Side-chain replacements in a minibinder against CheW

The target is the chemotaxis protein CheW from Caulobacter.

Target sequence: MTSSLYVTFRAGALEAALPQAAVAEILPLPELVAAPGAPRVLAGFVNLGGEAVAALALDRLLDAEGGEPSPALYRHLIRLRPLAGAPAVTLLVDRVTDAAAHAPDTQPVEETDSLGGCVSEAALIDGRLTPVLSPEHLLLAEEKARLDEFARRAQERLAAWESEPA

Starting minibinder: MKKYYAELYDKENYEAAIIYVEDPEEDVLGFSVNILDKKTGIIISLSAFPNEDYVSIYIAKGSPIDRFEIPMSKEEQRKLLKKILEFLES

This is the structural model for those sequences.
């Protein structure tokens, strides 16, 4: 029997998980660079080693706003491992609760419980079924295209700064 | 048995947040310690996944984040976290 590992977190009113293998790192929440005109789900950009990486407000993406307010210092960015054909992203969550949660059992999720395809399975974590998000299905194709456009603009700004004297 | 801890500290010149999950019997420790300097807005973060034998250090001043790694065994990480907790709760 093979145990799977998960990162668990709260995004608004929803407690959820990501496969640990899908997570590159968990960052503190910095001051984000604003993206005027962007969809609500794009909270802004973080500058990671000169790369502009999107910060997506996961509670907005999942239509799960609400829940207990979370102090800024509890909030984190979950950086996803790169997916082919997708922009680099981090997910803004209200609190990471476990970075190596074990789930002995999982079960498939019916379409009506899949949050528009974002949830691929439910994992039994600490005696509770926890929805597991699918990184590759978090954004629709048109959302990816718009995110690519905003990311390109942010990256061009960073490149201009790098070419200038201090 | 796993233990979860999360606490905020609001001090005169800084704020701190600690989140950790540990199971000493399984040698599991995952944590995040974020410290915000109230004057400058600089955030320093120390964190580790349960399977890591190093601590990641993040320094954020505004949007840019610098990242560093310090080799540190799980035993050393537990001692560090205990001292930070003792300091913040004093």
């Amino acid at each position: 029997m093979t145990s799977s590992l998960y990162v668990t977190f709260r995004a608004g009113a929803l407690e959820a998980a990501l496969p640990q293998a899908a997570v590159a790192e968990i960052l503190p929440l910095p001051e984000l660079v604003a993206a005027p005109g962007a969809p609500r789900v794009l909270a802004g950009f973080v500058n990671l080693g000169g790369e502009a990486v999107a910060a997506l407000a996961l509670d907005r993406l999942l239509d799960a706003e609400g829940g207990e307010p979370s102090p800024a210092l509890y909030r984190h960015l979950i950086r996803l491992r790169p997916l082919a054909g997708a922009p680099a992203v981090t997910l803004l969550v209200d609190r990471v609760t476990d970075a190596a949660a074990h789930a002995p059992d999982t079960q498939p999720v019916e379409e009506t419980d899949s949050l528009g395809g974002c949830v691929s399975e439910a994992a039994l974590i600490d005696g509770r079924l926890t929805p597991v998000l699918s990184p590759e299905h978090l954004l629709l194709a048109e959302e990816k295209a718009r995110l690519d456009e905003f990311a390109r603009r942010a990256q061009e700004r960073l490149a201009a700064w790098e070419s200038e004297p201090a | 048995m796993k233990k979860y801890y999360a606490e905020l500290y609001d001090k005169e010149n800084y704020e701190a947040a600690i989140i950790y999950v540990e199971d000493p019997e399984e040698d599991v420790l995952g944590f995040s310690v974020n410290i915000l300097d109230k004057k400058t807005g600089i955030i320093i973060s120390l964190s580790a996944f349960p399977n890591e034998d190093y601590v990641s250090i993040y320094i954020a001043k505004g949007s840019p984040i610098d990242r560093f790694e310090i080799p540190m065994s799980k035993e050393e990480q537990r001692k560090l976290l205990k001292k930070i907790l003792e300091f913040l709760e004093s």

All structures and effects described here come from computation, and none has been measured in an experiment.

1. The first mutant combines Y4V and E7M in binder strand 1. Y4 hydrogen-bonds to target R95 and rests against target T97, while E7 makes a backbone hydrogen bond to target Y74. The mutant ranks far lower than the starting design, which is kept. M7 preserves the backbone bond, but V4 has no lasting contact, and the distant bond between binder G62 and target E31 disappears. Valine may be too short to stand in for tyrosine, though either replacement could contribute.

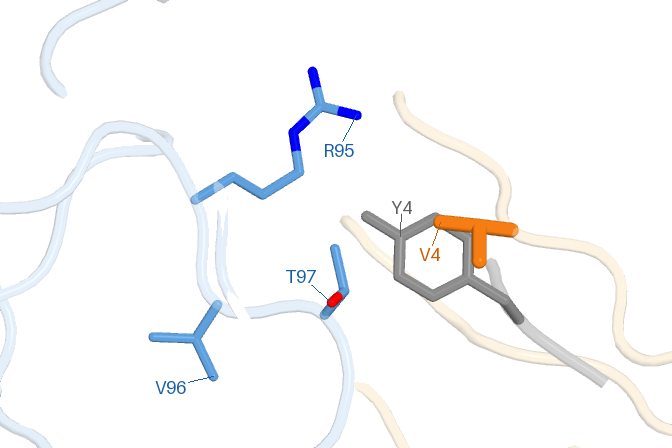
Y4V is shown with the old side chain in gray, the new one in orange, and target R95, V96 and T97 in blue. Here and below, any dashes link polar atoms that lie close in one sampled model; the text follows the consensus of the predictions, so the two can differ.

2. P64Y replaces a proline in binder strand 6 that only grazes target N47. The modelled interaction gets much stronger, and this mutant becomes the best design so far. Y64 lies against target N47 and G49, and binder S63 gains a backbone-to-backbone hydrogen bond with that asparagine. Proline restricts the backbone, so its removal probably helps this segment pair with the target, while the tyrosine ring adds contact surface.

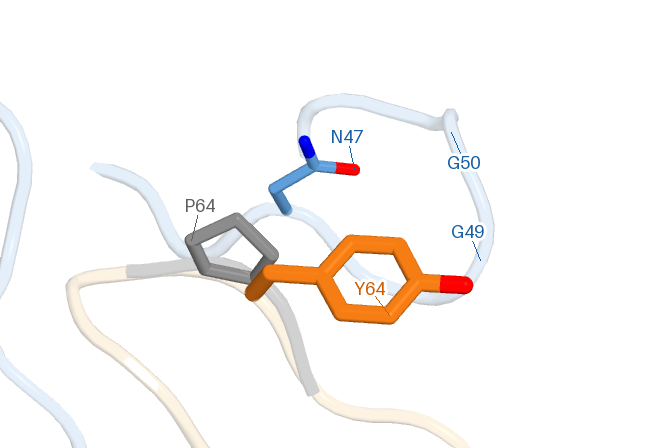
P64Y is shown beside target N47, G49 and G50.

3. S63N and Y64N alter the binder loop residue that pairs with the backbone of target N47 and the adjacent ring that covers target N47 and G49. The mutant ranks about level with the best design so far and is set aside. N63 hydrogen-bonds to the backbone of target E31, F45 and N47, and N64 bonds to target N47 but leaves G49. The new polar contacts may offset the loss of the ring.

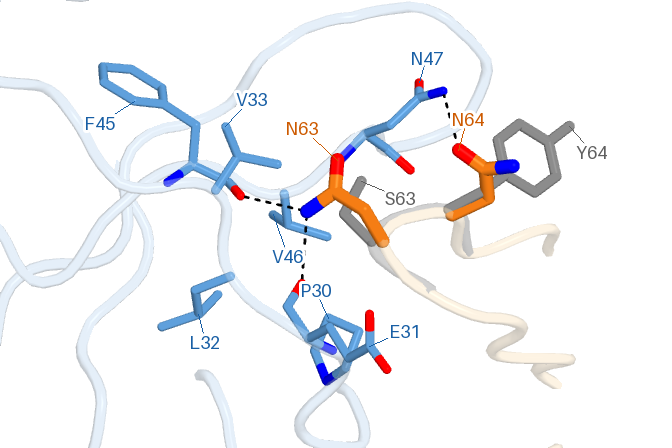
S63N and Y64N appear with target P30 to V33 and F45 to N47.

4. A16M lengthens a residue in binder strand 2 that is only marginally in contact with target L73. The score hardly moves, so alanine stays. Methionine is just as peripheral, which suggests that added length here finds little to engage.

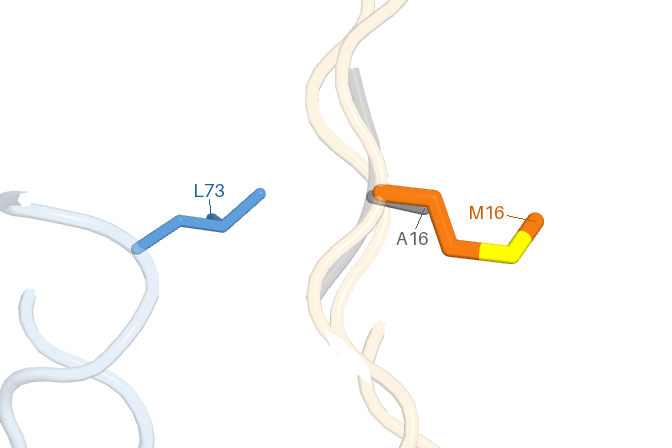
A16M is shown near target L73.

5. Y4K and V21T change binder strands 1 and 2. In the best design so far, Y4 just brushes target T97, and V21 sits against target D98. The pair ranks about the same and is not kept. K4 forms salt bridges with target D98 and D126, while T21 hydrogen-bonds to target D98 and touches A100. These groups suit an acidic patch, but the cost of shedding their bound water may cancel the benefit.

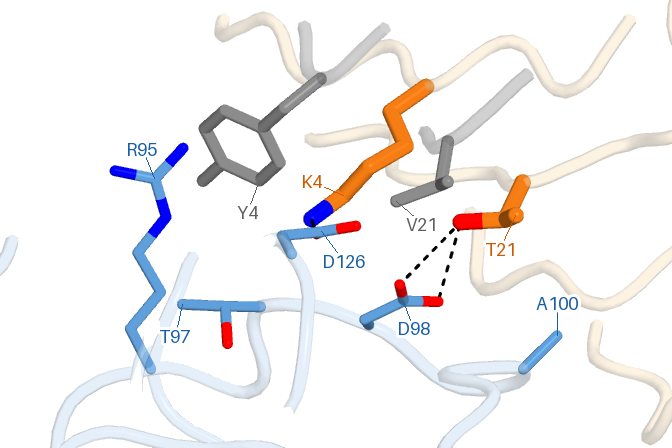
Y4K and V21T appear with target R95, T97, D98, A100 and D126.

6. A60L enlarges a residue in binder strand 5 that scarcely reaches target P30. The modelled interaction is essentially unchanged, and alanine is retained. Leucine does settle against target P28 and P30, a reasonable nonpolar match. The contacts do not explain why this brings no gain.

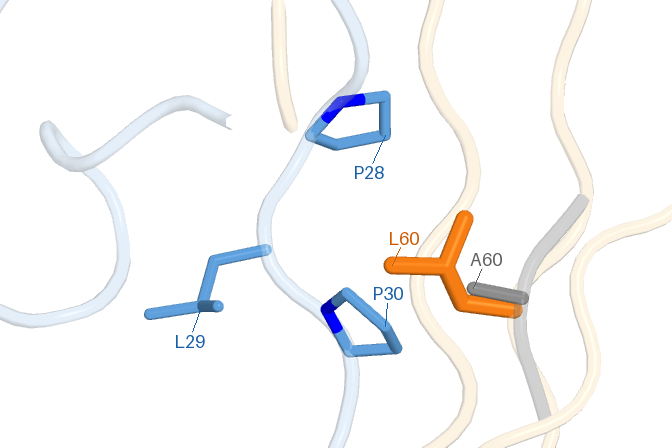
A60L is shown with target P28, L29 and P30.

7. I65Y replaces an isoleucine in binder strand 6 that nestles among target L27, P30, V46 and L48, its backbone paired with target N47 and G49. This mutant scores far below the best design so far and is discarded. Tyrosine keeps the pairing and hydrogen-bonds to the backbone of target P28, but loses contact with target L27. The likely reason is that this hydrophobic patch fits a compact aliphatic side chain better than a long, flat ring with a polar tip.

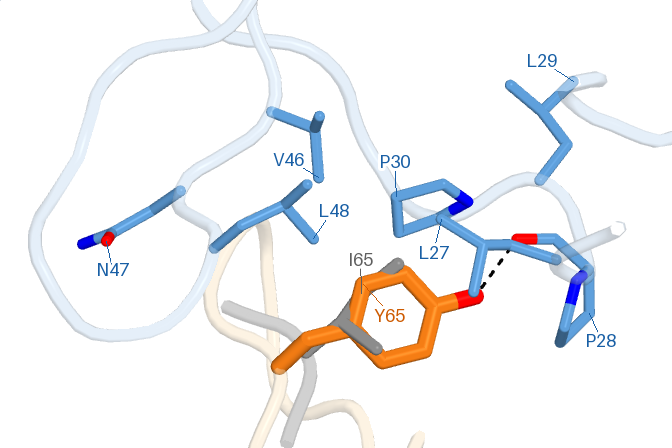
I65Y appears among target L27, P28, P30, V46, N47 and L48.

8. N34M changes a residue in binder strand 3 that hydrogen-bonds to the backbone of target L73. The result is inferior by the score, so asparagine stays. Methionine touches target P28, L73 and H76, but its side chain cannot donate a hydrogen bond. The added packing apparently fails to repay the loss of a polar partner for the target backbone.

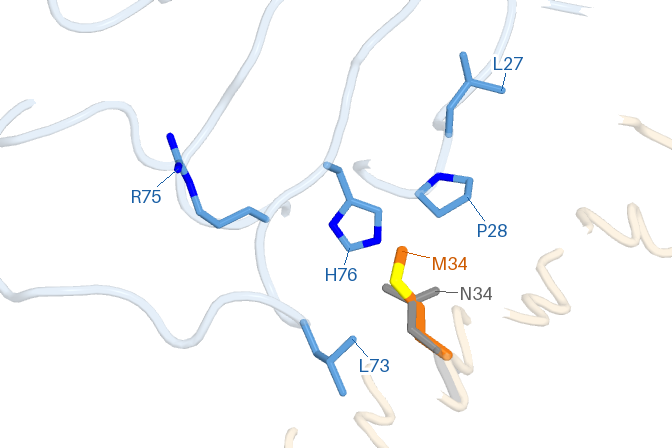
N34M is shown with target L27, P28, L73, R75 and H76.

9. E7R and A17I come together in binder strands 1 and 2. E7 has its backbone bond to target Y74, and A17 lies against target L73 and Y74. The modelled interaction gets weaker, and both are dropped. R7 has no stable contact, and although I17 keeps alanine's partners, binder A6 and I19 lose touch with target Y74. The bulkier isoleucine may push that ring away, but its effect cannot be separated from the charge reversal.

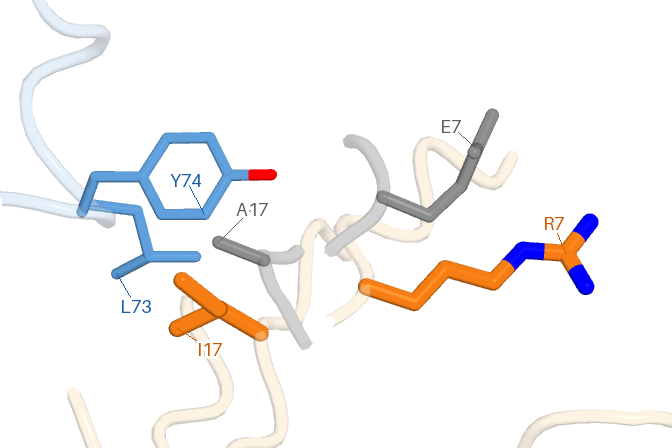
A17I and E7R appear beside target L73 and Y74.

10. V21S puts a small polar residue in binder strand 2, where valine leans on target D98. The ranking stays about where it was, and serine is not adopted. S21 hardly reaches the aspartate, while binder R67 picks up contact with target L48. Valine's contact with the charged side chain therefore seems to be worth little.

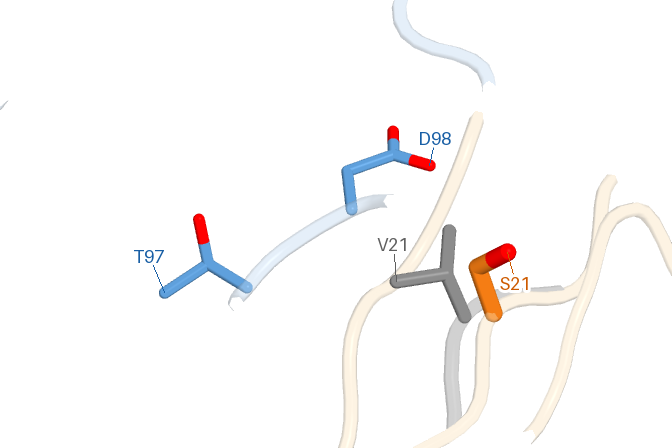
V21S is shown next to target T97 and D98.

11. I19R and S47V alter binder strands 2 and 4. I19 rests on target Y74 and R95, whereas S47 only skims target I26. The mutant ranks higher, and both replacements join P64Y in the best design so far. R19 hydrogen-bonds to the backbone of target V96 and lies along T97, binder Y4 gains contact with target D126, and V47 remains marginal. Arginine reaching a backbone carbonyl is a plausible source of the gain, but neither replacement is tested alone.

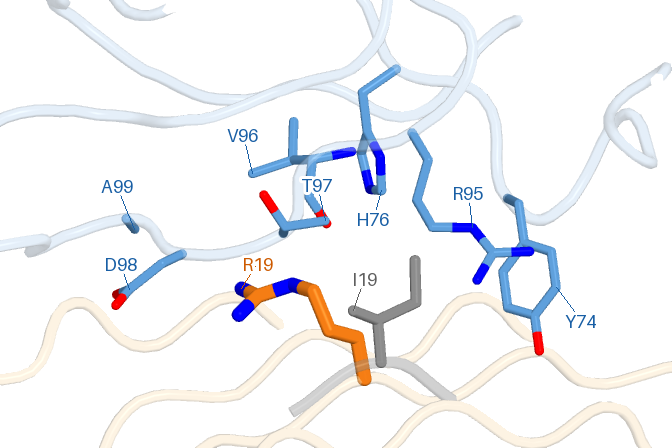
I19R appears with target Y74, H76 and R95 to A99.

12. I18M and Y58Q change binder strands 2 and 5. I18 has only a glancing contact with target Y74, while Y58 hydrogen-bonds to target E25 and covers E25, L27 and P28. The two designs score about equally, so nothing is carried forward. M18 stays peripheral, and Q58 bonds to the backbone of target I26 while still touching L27 and P28. One polar contact seems able to substitute for another here.

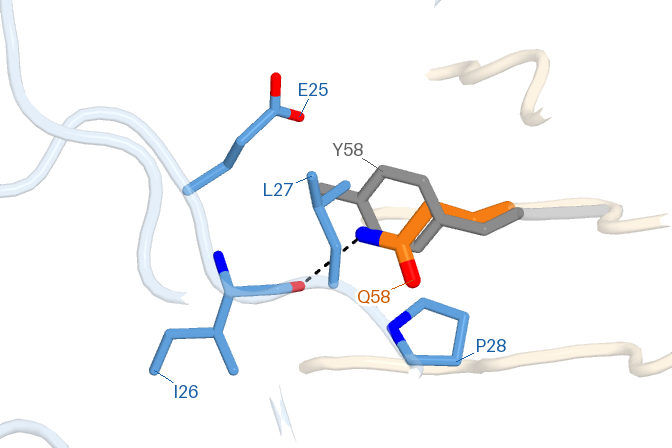
Y58Q is shown along target E25, I26, L27 and P28.

13. R19Q replaces the binder arginine that bonds to the backbone of target V96 and touches T97, and S45Y enlarges a binder strand 4 residue lying on target P28. The modelled interaction is about as strong as before, and neither is kept. Q19 preserves the V96 bond, adds one to target R95 and touches target Y74. Y45 contacts target L27 and P28 and bonds to H76, but binder I65 loses those first two partners. The ring may simply take over surface that was already covered.

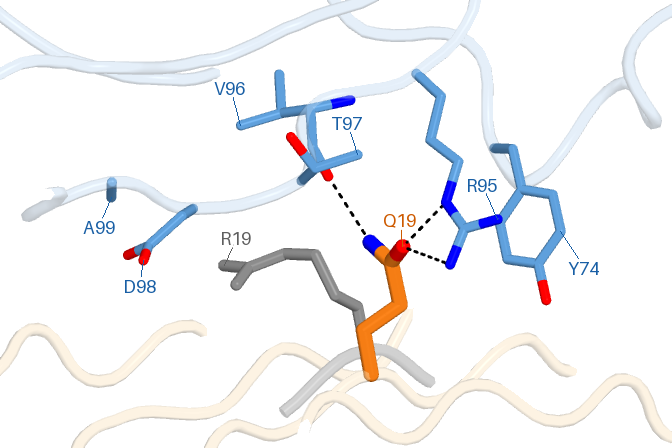
R19Q appears with target Y74 and R95 to A99.

14. R19I and Y64P restore two starting residues of the binder, removing the arginine at target V96 and T97 and the tyrosine at target N47 and G49. The mutant ranks far lower and is rejected. I19 touches target Y74 without bonding to V96, P64 hardly meets target N47, and binder S63 loses its backbone pairing with that asparagine. This mirrors mutant 2 and points to proline as a liability, although R19I may share the blame.

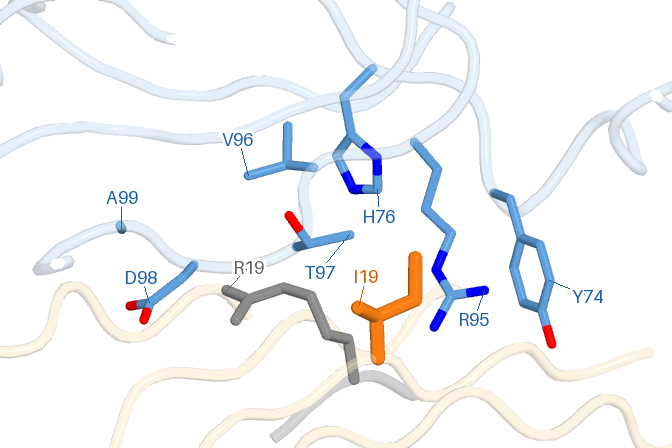
R19I is shown with target Y74, H76 and R95 to A99.

15. L8Y introduces a ring in binder strand 1, where leucine contacts target P71 and Y74. No clear difference in score results, and leucine remains. Tyrosine meets the same partners, so this site appears to accept either large side chain without rewarding the ring.

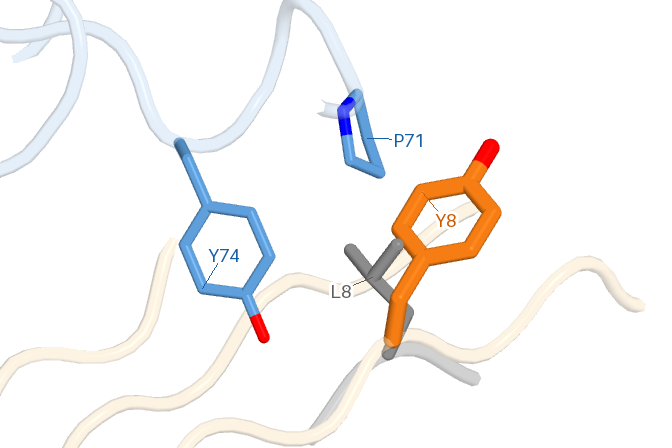
L8Y appears beside target P71 and Y74.

16. Y4F and I65M affect binder strands 1 and 6. Y4 now hydrogen-bonds to target D98 and D126, and I65 lies among target L27, P28, P30, V46 and L48. The mutant scores below the best design so far and is dropped. M65 keeps all of isoleucine's partners, but F4 makes no persistent contact, and binder E7 loses its bond to target Y74. The missing hydroxyl is the more visible explanation, though the greater flexibility of methionine could also carry a cost.

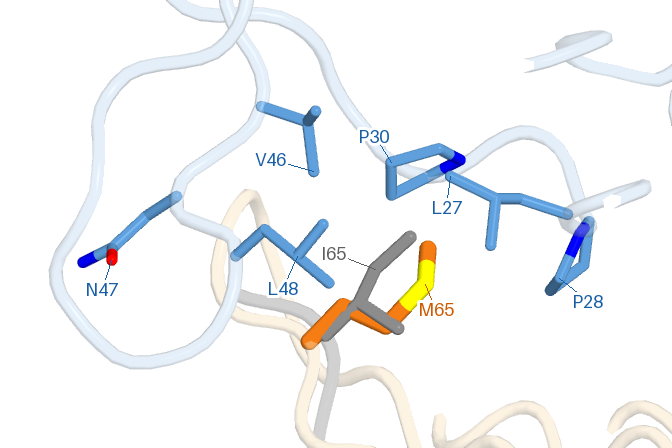
I65M is shown among target L27, P28, P30, V46, N47 and L48.

17. A6M extends a residue in binder strand 1 that touches target Y74. It ranks alongside the best design so far and is not adopted. M6 keeps that contact, makes a backbone hydrogen bond to the same tyrosine and reaches target R95. There seems to be room for it, but the contacts leave the lack of gain unexplained.

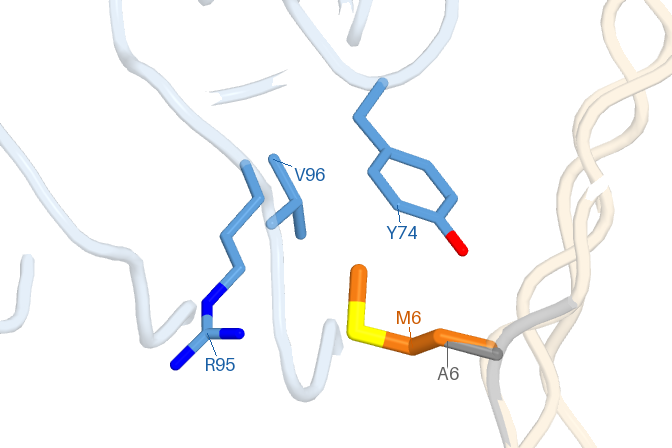
A6M appears with target Y74, R95 and V96.

18. E15R reverses the charge of a residue in binder strand 2 at the fringe of target L73. The modelled interaction shows no real change, and glutamate stays. Arginine lies more fully against the leucine, but a nonpolar partner offers no salt bridge to either charge, which may explain the indifference.

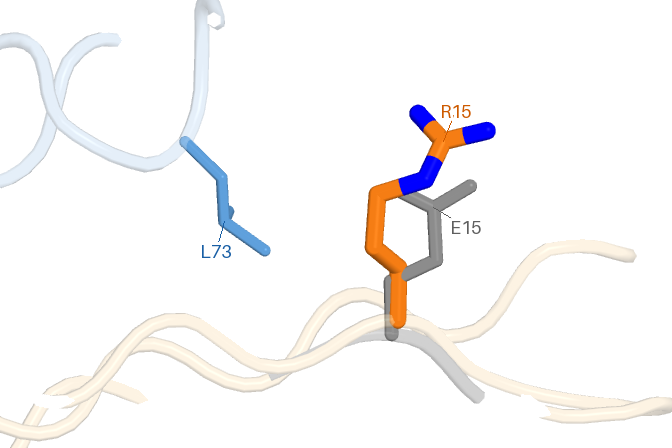
E15R is shown next to target L73.

The best design overall is mutant 11, which carries I19R, S47V and P64Y. It ranks far higher than the starting design, and its interface is predicted with confidence.

Final sequence: MKKYYAELYDKENYEAAIRYVEDPEEDVLGFSVNILDKKTGIIISLVAFPNEDYVSIYIAKGSYIDRFEIPMSKEEQRKLLKKILEFLES

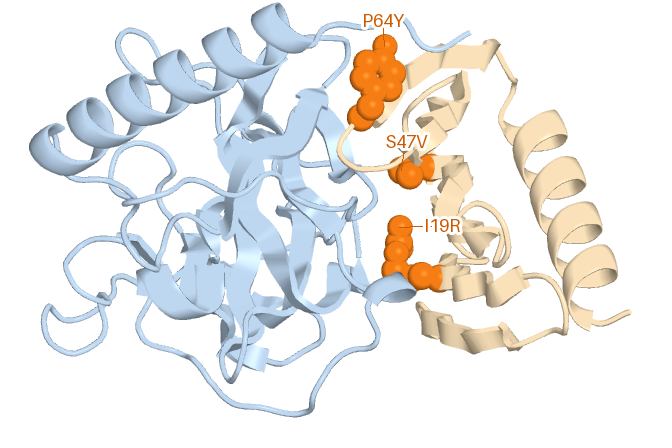
The whole final complex is shown with the target in pale blue, the binder in pale orange, and the side chains that differ from the start as orange spheres.

The predictions favor a binder whose residues 63 to 65 pair with the target backbone at N47 and G49. Tyrosine in place of proline at binder position 64 is the one gain traced to a single replacement, and asparagine does about as well there when accompanied by S63N. At binder position 65, the models prefer isoleucine to tyrosine for the hydrophobic patch formed by target L27, P28, P30, V46 and L48.

Elsewhere they favor well-placed hydrogen-bond donors. Asparagine at binder position 34 serves the backbone of target L73. On the less certain evidence of paired replacements, arginine or glutamine at binder position 19 suits the backbone of target V96, tyrosine or lysine at position 4 suits target D98 and D126, and tyrosine or glutamine at position 58 suits the target stretch from E25 to P28. Nonpolar binder residues A6, L8, A17 and L36 cover the region of target L73 and Y74, with room for larger side chains at positions 6 and 8.

The predictions argue against proline at binder position 64, tyrosine at 65 and methionine at 34. More tentatively, they disfavor a purely nonpolar residue at position 4 and the combination of E7R with A17I. Extra contact alone, as at binder positions 6, 15 and 60, does not make the predicted binding stronger.